Nanobody variants against an OmpA-like domain

The target is an OmpA-like domain-containing protein from Cellvibrionales.

Target sequence: MEIAGHTDSRGNDDYNLQLSSERAEAVCAFLIQNGVDATRLTAKGYGEQQPVASNEAESRRAQNRRVEMRFC

Starting nanobody, numbered sequentially along the chain: QVQLQESGGGLVQAGGSLRLSCAASERLGDSDLYGWYRQAPGKEREFVATIDYGGNALYADSVKGRFTISRDNAKNTVYLQMNSLKPEDTAVYYCAAIRLTYSYVYFYWGQGTQVTVSS

Predicted complex (target, then binder):
């Protein structure tokens, strides 16, 4: 299972890629610390590249600042 | 600050069912993960299930096919449907939230609810 991190469209693309990766890693670490087998998890940041809502308003940008669970 | 309150625990015979509820003090966030964890006497806390906003769920192998996690965003509540209960499922069950903000990841825990499965 992949823990996929995402940002809104504010800021630099490279920064957002790093930020989203760090968030995905933090969520994975919590799950592993609480008993999820580390071999079942991967973490990946997608930065701002996969929005689910408009980046024009804060309430919509908040939806893009997210972590998702993806099955491979 | 998110406060989590579990309910629905109790005593049930083996093979029975229970549904746990976790009420959040705030709206369930689109960026938040919710989950259930349990701790039996003399054992470390173990993972049970987690769910994202889209309804994608991960289960521990020991409960897969018997337990179902769900969320009701309109009621700000996360559920754990527990079927085919075994004595090995006896534990305190904790609800937890992982909240993402712009700068930080936060972790919140409920106080737990006791589930006891008699043979």
């Amino acid at each position: 299972m992949e823990i996929a991190g995402h940002t809104d469209s504010r800021g630099n693309d490279d920064y957002n890629l790093q930020l989203s990766s760090e968030r995905a890693e933090a969520v994975c670490a919590f799950l592993i610390q609480n008993g999820v087998d580390a071999t079942r998890l991967t973490a990946k940041g997608y930065g701002e590249q996969q929005p689910v809502a408009s980046n024009e308003a804060e309430s919509r940008r908040a939806q893009n600042r997210r972590v998702e669970m993806r099955f491979c | 600050q998110v406060q989590l309150q579990e309910s629905g625990g109790g005593l049930v015979q083996a093979g029975g069912s229970l549904r746990l509820s976790c009420a959040a003090s705030e709206r369930l966030g689109d960026s938040d993960l919710y989950g259930w964890y349990r701790q039996a006497p003399g054992k470390e806390r173990e993972f049970v299930a987690t769910i994202d906003y889209g309804g994608n769920a991960l289960y521990a192998d020991s409960v897969k096919g018997r337990f179902t996690i769900s969320r009701d965003n309109a009621k700000n509540t996360v559920y754990l449907q527990m079927n085919s209960l075994k004595p090995e499922d006896t534990a305190v069950y904790y609800c937890a939230a992982i909240r993402l903000t712009y700068s930080y990841v936060y972790f919140y825990w409920g106080q737990g609810t006791q589930v006891t499965v008699s043979s």

Every structure and every judgment about binding here is computed, and none has been checked by experiment.

1. We begin with Y104F in the binder's CDR3, and the modelled interaction is essentially unchanged. Tyr104 only grazes the target's Arg23, and phenylalanine does the same, so the hydroxyl appears to contribute little. The starting design remains the current lead.

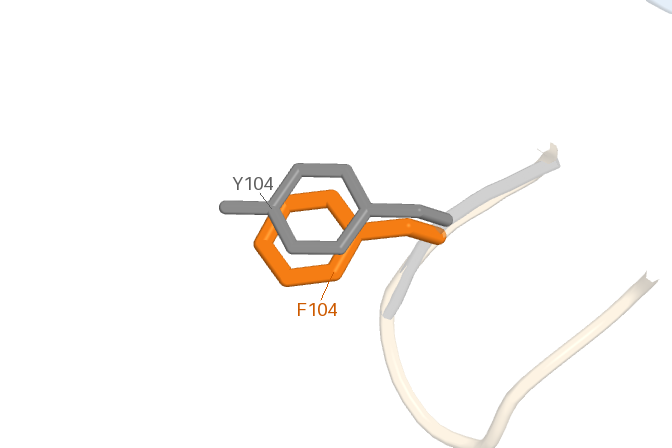
Y104F, with the old side chain gray and the new one orange; target residues, blue in the close-ups, are too distant to be drawn here. These views use one predicted model apiece and draw its polar contacts as dashes; the discussion ignores those that don't recur across predictions.

2. Next we pair S31N with Y104N, and predicted binding stays about level. In CDR1, Ser31 rests against the target's Arg66. Asparagine keeps that contact, touches Arg65 and hydrogen-bonds to its backbone. Meanwhile, the binder's Asn104 has no steady partner, and its Asp30 leaves the target's Gln63. Gains and losses may cancel, and neither edit is kept.

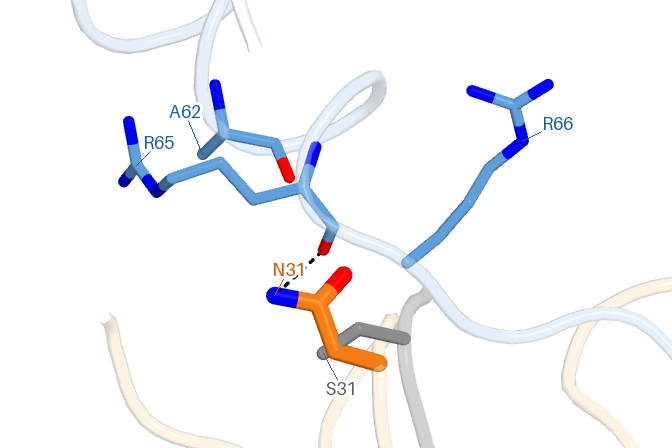
S31N beside the target's Ala62, Arg65 and Arg66.

3. S103G is expected to leave affinity much as it is. Ser103 in CDR3 just brushes the target's Arg23, whereas glycine hydrogen-bonds to it through the backbone. However, the binder's Thr101 and Tyr102 lose their backbone bonds to that arginine. The loop seems to exchange one grip for another, and we keep serine.

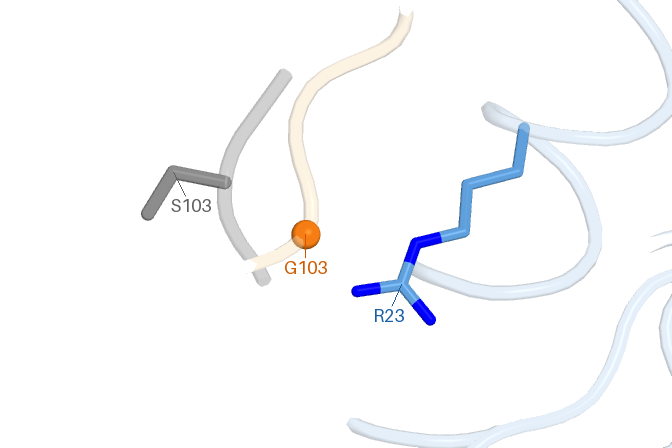
S103G with the target's Arg23.

4. With L33I and F107I together, the modelled interaction holds steady. Leu33 in CDR1 makes only glancing contact with the target's Val27, Val67 and Met69, while isoleucine settles against Val67. In CDR3, Ile107 meets the target's Phe30 as phenylalanine does, suggesting that this contact need not be aromatic. Neither edit goes forward.

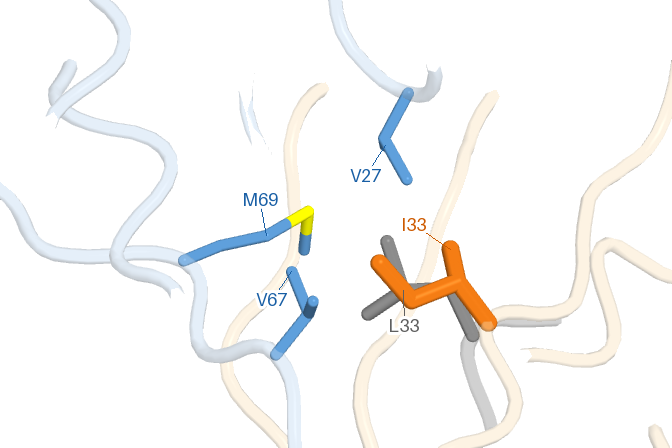
L33I facing the target's Val27, Val67 and Met69.

5. Combining D52S and L100V makes no appreciable difference to predicted binding. Ser52 in CDR2 still lies against the target's Met69 but lacks aspartate's hydrogen bond to its backbone. Val100 in CDR3 keeps leucine's contact with the target's Val67 and loses Arg23, and the binder's Asp30 parts from Gln63. These losses appear tolerable, but the current lead stands.

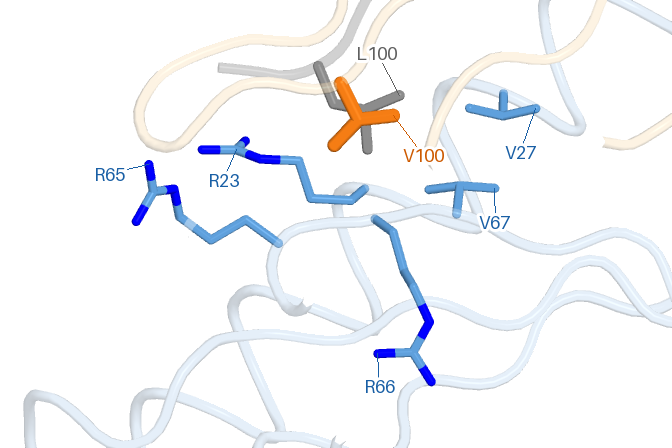
L100V among the target's Arg23, Val27, Arg65, Arg66 and Val67.

6. Now comes Y102G, with about the same expected affinity. Removing the ring ends a contact with the target's Arg65, while the backbone bond to Arg23 survives, since it needs no side chain. Elsewhere in the binder, Thr101 loses its bond to Arg23 and Val105 reaches the target's Ala26. The ring seems dispensable, though we retain it.

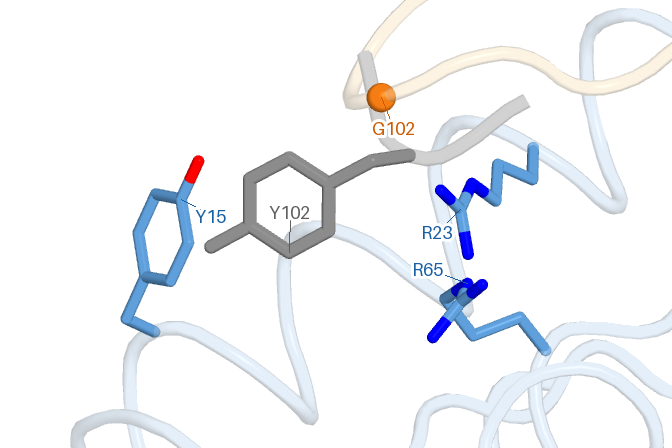
Y102G near the target's Tyr15, Arg23 and Arg65.

7. The pair L58H and F107M is predicted to diminish binding sharply. In the current lead, Leu58 of CDR2 lies against the target's Met1 and Arg40, and Phe107 against its Phe30. The variant cannot be placed reliably on the target, so we have no new contacts to read. A polar histidine may suit leucine's site poorly, but we cannot separate the edits, and both are dropped.

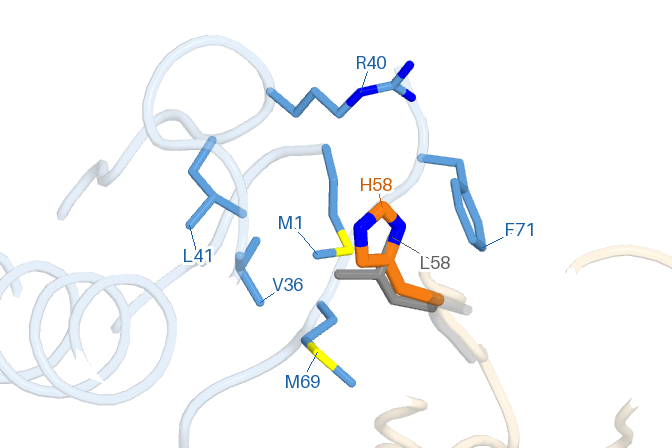
L58H with the target's Met1, Val36, Arg40, Leu41, Met69 and Phe71.

8. With L33F alone, the modelled interaction gets stronger. Where leucine scarcely reaches the target's Val27, Val67 and Met69, phenylalanine presses against all of them and Glu68 as well. The binder's Thr50 also gains contact with the target's Leu31. The larger ring probably fills a hydrophobic space between helix and strand that leucine and isoleucine leave partly empty. This variant becomes the current lead.

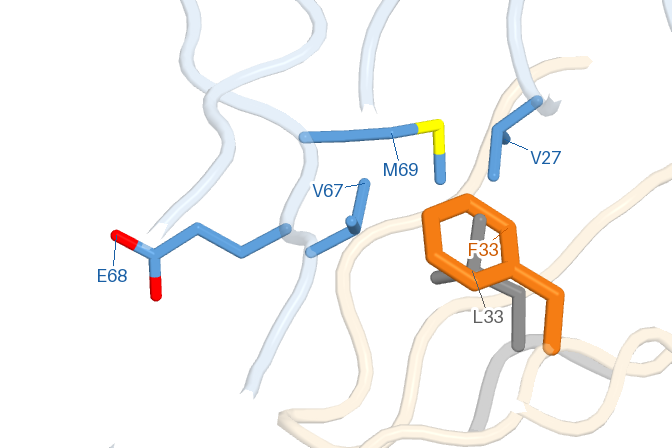
L33F facing the target's Val27, Val67, Glu68 and Met69.

9. Adding D52L and F107R is expected to reduce affinity greatly. Leucine cannot make the side-chain hydrogen bond that Asp52 forms with the target's Met69 backbone, and arginine puts a charge where Phe107 meets the target's Phe30. Serine at 52 gives up that bond without apparent harm in variant 5, so leucine's bulk or arginine's charge is a likelier cause. No trustworthy complex emerges to settle this, and we keep neither edit.

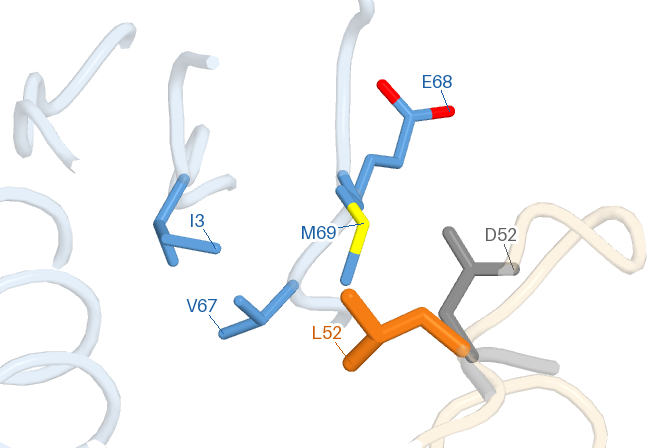
D52L beside the target's Ile3, Val67, Glu68 and Met69.

10. On its own, L58Q makes the modelled interaction much weaker. Leucine contacts the target's Met1 and Arg40, but with glutamine the binder finds no dependable placement. This time the edit is isolated, and it suggests that position 58 needs a nonpolar side chain, which also fits the histidine variant. Leu58 stays.

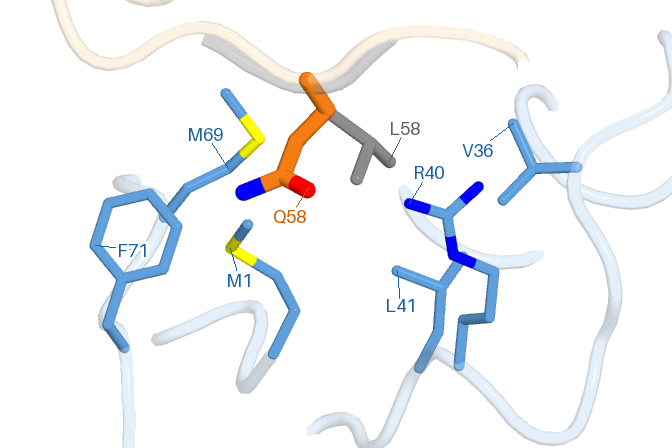
L58Q, laid onto the earlier design's pose, with the target's Met1, Val36, Arg40, Leu41, Met69 and Phe71.

11. Back in CDR1, D30S is predicted to boost binding substantially. Asp30 only skims the target's Gln63, whereas Ser30 lies against Arg66 and forms a backbone-to-backbone hydrogen bond with Val67. Next door, Ser31 gains a bond to the target's Arg23 and contact with Val67, and the binder's Leu58 reaches Met69. Some contacts go: Phe33, Phe47 and Thr50 lose their links to the target's Glu68, Asn34 and Leu31, respectively. The smaller, uncharged residue plausibly lets CDR1 settle closer to the target's strand. The current lead now carries L33F and D30S.

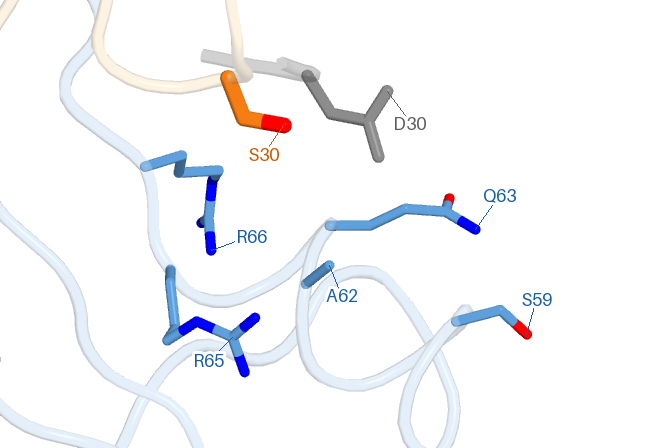
D30S among the target's Ser59, Ala62, Gln63, Arg65 and Arg66.

12. When we introduce I51P, the modelled interaction gets far weaker. Neither isoleucine nor proline does more than graze the target's Met69, yet the binder shifts. Despite gains elsewhere, its Ser30 leaves the target's Arg66, and its Ser31 loses bonds to Arg23 and the Val67 backbone. Proline lacks a backbone NH and restricts the chain, so it may distort the strand supporting CDR2. We keep isoleucine.

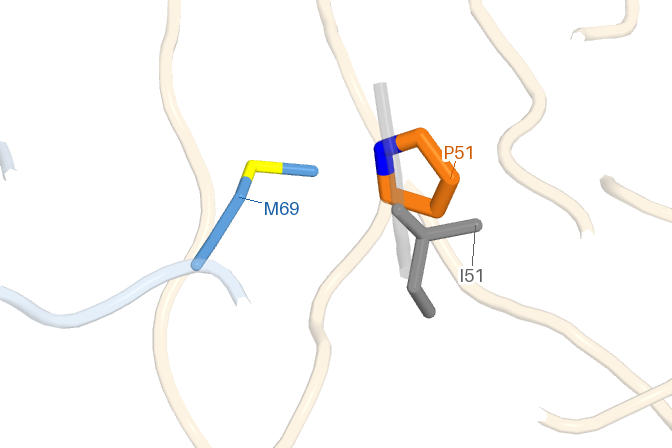
I51P with the target's Met69.

13. S31G is expected to reduce affinity by a wide margin. Ser31 now hydrogen-bonds to the target's Arg23 and to the backbone of Arg65 and Val67, while glycine makes only faint contact with Arg65 through Val67. The binder's Ser30, Leu58 and Leu100 lose contacts too. The serine hydroxyl seems to fasten CDR1 in place, although glycine's flexibility may also matter. The edit is set aside.

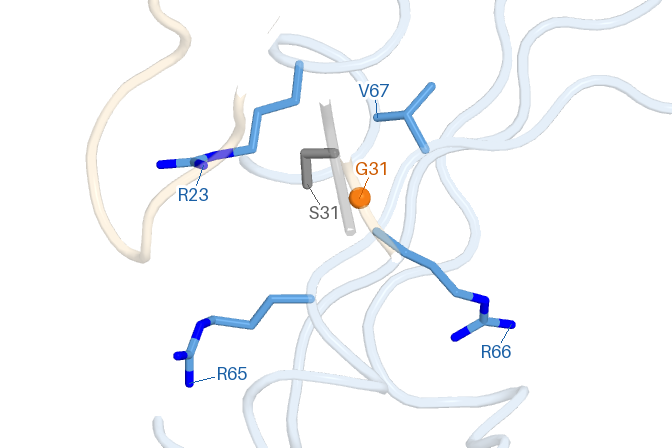
S31G beside the target's Arg23, Arg65, Arg66 and Val67.

14. For F33V, the prediction is greatly diminished binding. Phenylalanine spans the target's Val27, Val67 and Met69, but the short valine hardly reaches even Val67. The binder's Ser31 also loses its bonds to Arg23 and the Val67 backbone. This supports the idea that the patch needs a sizeable side chain, and Phe33 remains.

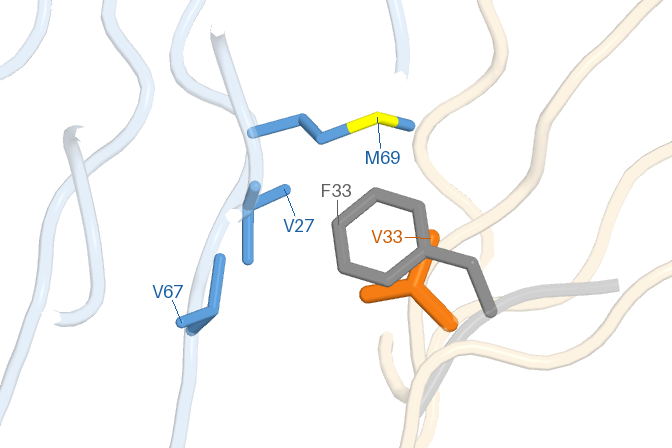
F33V facing the target's Val27, Val67 and Met69.

15. Turning to CDR3, V105Y leaves the modelled interaction much weaker. Valine sits on Ala26 and Phe30 of the target's helix. Tyrosine instead contacts Arg23, Ala26 and Val27 and hydrogen-bonds to the Arg23 backbone. At the same time, the binder's Ser31 loses its hold on Arg23 and Val67, so the bulky ring may make its contacts at CDR1's expense. We stay with valine.

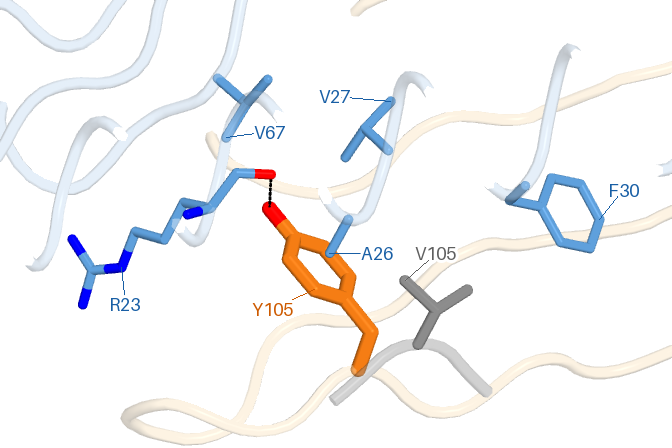
V105Y with the target's Arg23, Ala26, Val27, Phe30 and Val67.

16. Together, T50I and L100D are predicted to diminish binding severely. Ile50 adds the target's Leu31 to threonine's contact with Met69. Asp100 forms a salt bridge with the target's Arg23 and still touches Val27, but gives up leucine's contact with Val67. The binder's Ser30 and Leu58 also lose packing. Burying a charge beside valines may cost more than the salt bridge returns, though either edit could be responsible. Both are discarded.

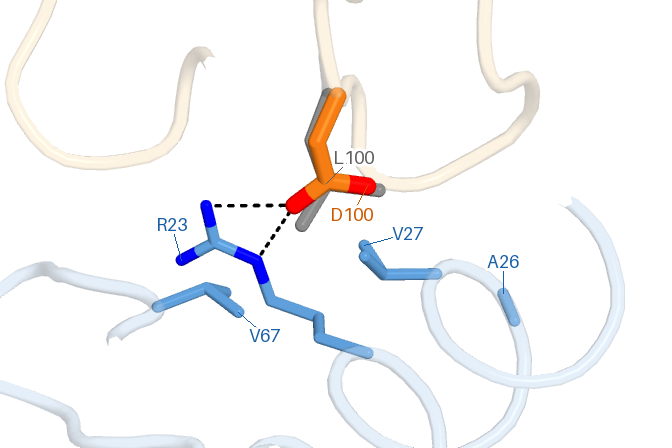
L100D among the target's Arg23, Ala26, Val27 and Val67.

17. The next edit, L58Y, is expected to reduce affinity. In the current lead, leucine nestles among the target's Met1, Val36, Arg40 and Met69. Tyrosine keeps Met1 and hydrogen-bonds to Arg40, but loses Val36 and Met69. The binder's Asp61 gains a salt bridge to Arg40, while its Ser31 loses hydrogen bonds. This site seems to prefer a compact aliphatic side chain, so leucine is retained.

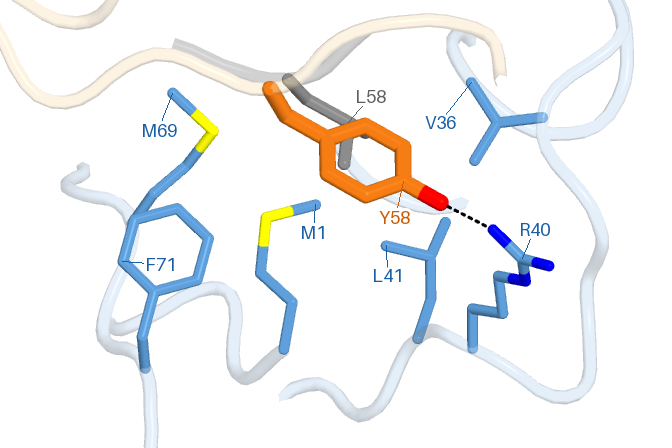
L58Y with the target's Met1, Val36, Arg40, Leu41, Met69 and Phe71.

18. With F33W, the modelled interaction gets weaker. Tryptophan keeps phenylalanine's partners, adds the target's Ile3 and Glu68, and hydrogen-bonds to the Val67 backbone. Yet the binder's Ser30 leaves Arg66, and its Ser31 loses bonds to Arg23 and the Arg65 backbone. The larger ring may push the rest of CDR1 out of position, and we keep phenylalanine.

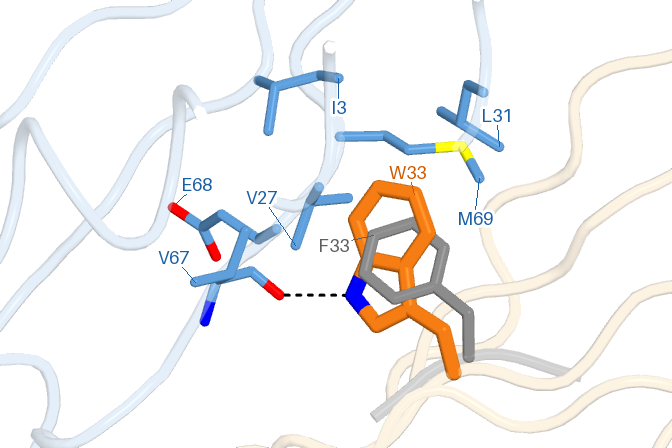
F33W among the target's Ile3, Val27, Leu31, Val67, Glu68 and Met69.

19. Pairing Y59F with F107P is expected to enhance affinity. Phe59 preserves tyrosine's backbone bond to the target's Arg40, and Pro107 rests on the target's Phe30 as phenylalanine does. The gains lie elsewhere, with the binder's Thr50 and Val105 reaching the target's Leu31 and Val27, respectively. Proline might steady CDR3 against the helix, but the contacts do not establish that, and neither edit is tested alone. Both are carried forward.

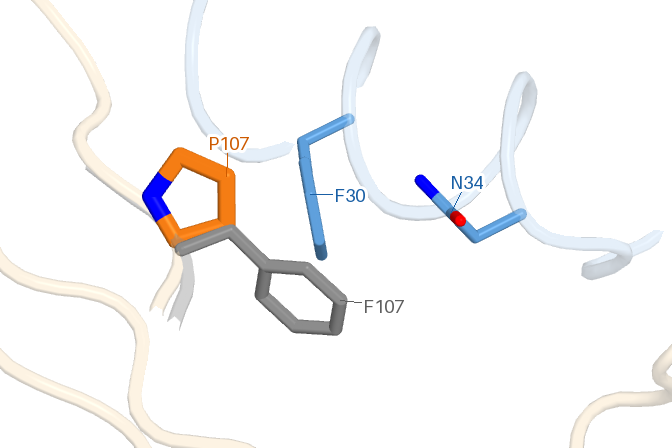
F107P beside the target's Phe30 and Asn34.

The best design overall combines D30S, L33F, Y59F and F107P. Its complex is predicted with confidence, and its modelled interaction is far stronger than that of the starting nanobody.

Final sequence: QVQLQESGGGLVQAGGSLRLSCAASERLGSSDFYGWYRQAPGKEREFVATIDYGGNALFADSVKGRFTISRDNAKNTVYLQMNSLKPEDTAVYYCAAIRLTYSYVYPYWGQGTQVTVSS

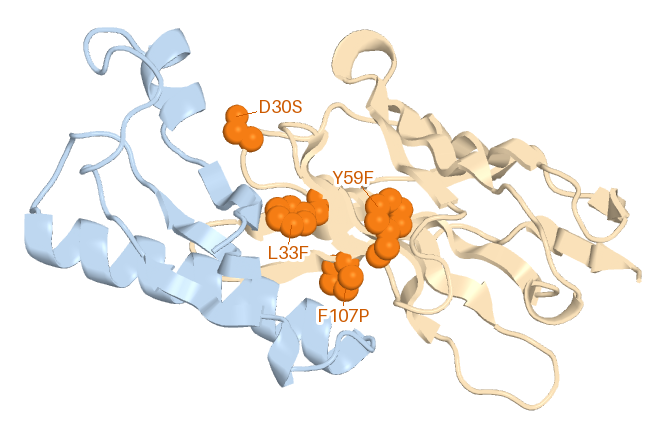
The final complex, with the target pale blue, the binder pale orange and the side chains that differ from the start as orange spheres.

So what does this target want from a binder? The predictions favor a CDR1 that lies snugly along the target's Arg65 to Val67. That means a small serine at binder position 30, a hydrogen-bonding serine at 31, and phenylalanine at 33 to cover the target's Val27, Val67 and Met69. The aliphatic residues tried at 33 appear too small, and tryptophan too large.

In CDR2, they favor leucine at 58 against the target's Met1 and Val36, with the binder's Asp52 and Asn56 bonding to the Met69 backbone. In CDR3, they favor modest nonpolar side chains, with Ile98, Leu100, Val105 and Pro107 lining the target's helix from Arg23 to Phe30, although Pro107 is supported only together with Phe59. The framework completes the interface, with Tyr37, Arg45 and Phe47 around the target's Asn34 to Val36, and Asp61 paired with its Arg40.

The predictions argue against polar residues or tyrosine at binder position 58, proline at 51, glycine at 31 and a bulky ring at 105. Charges at 100 and 107 are also suspect, though that evidence comes from paired edits. Above all, they favor preserving the hydrogen bonds of Ser31, since once those are in place, every variant seen to break them has weaker predicted binding, whatever contacts it gains elsewhere.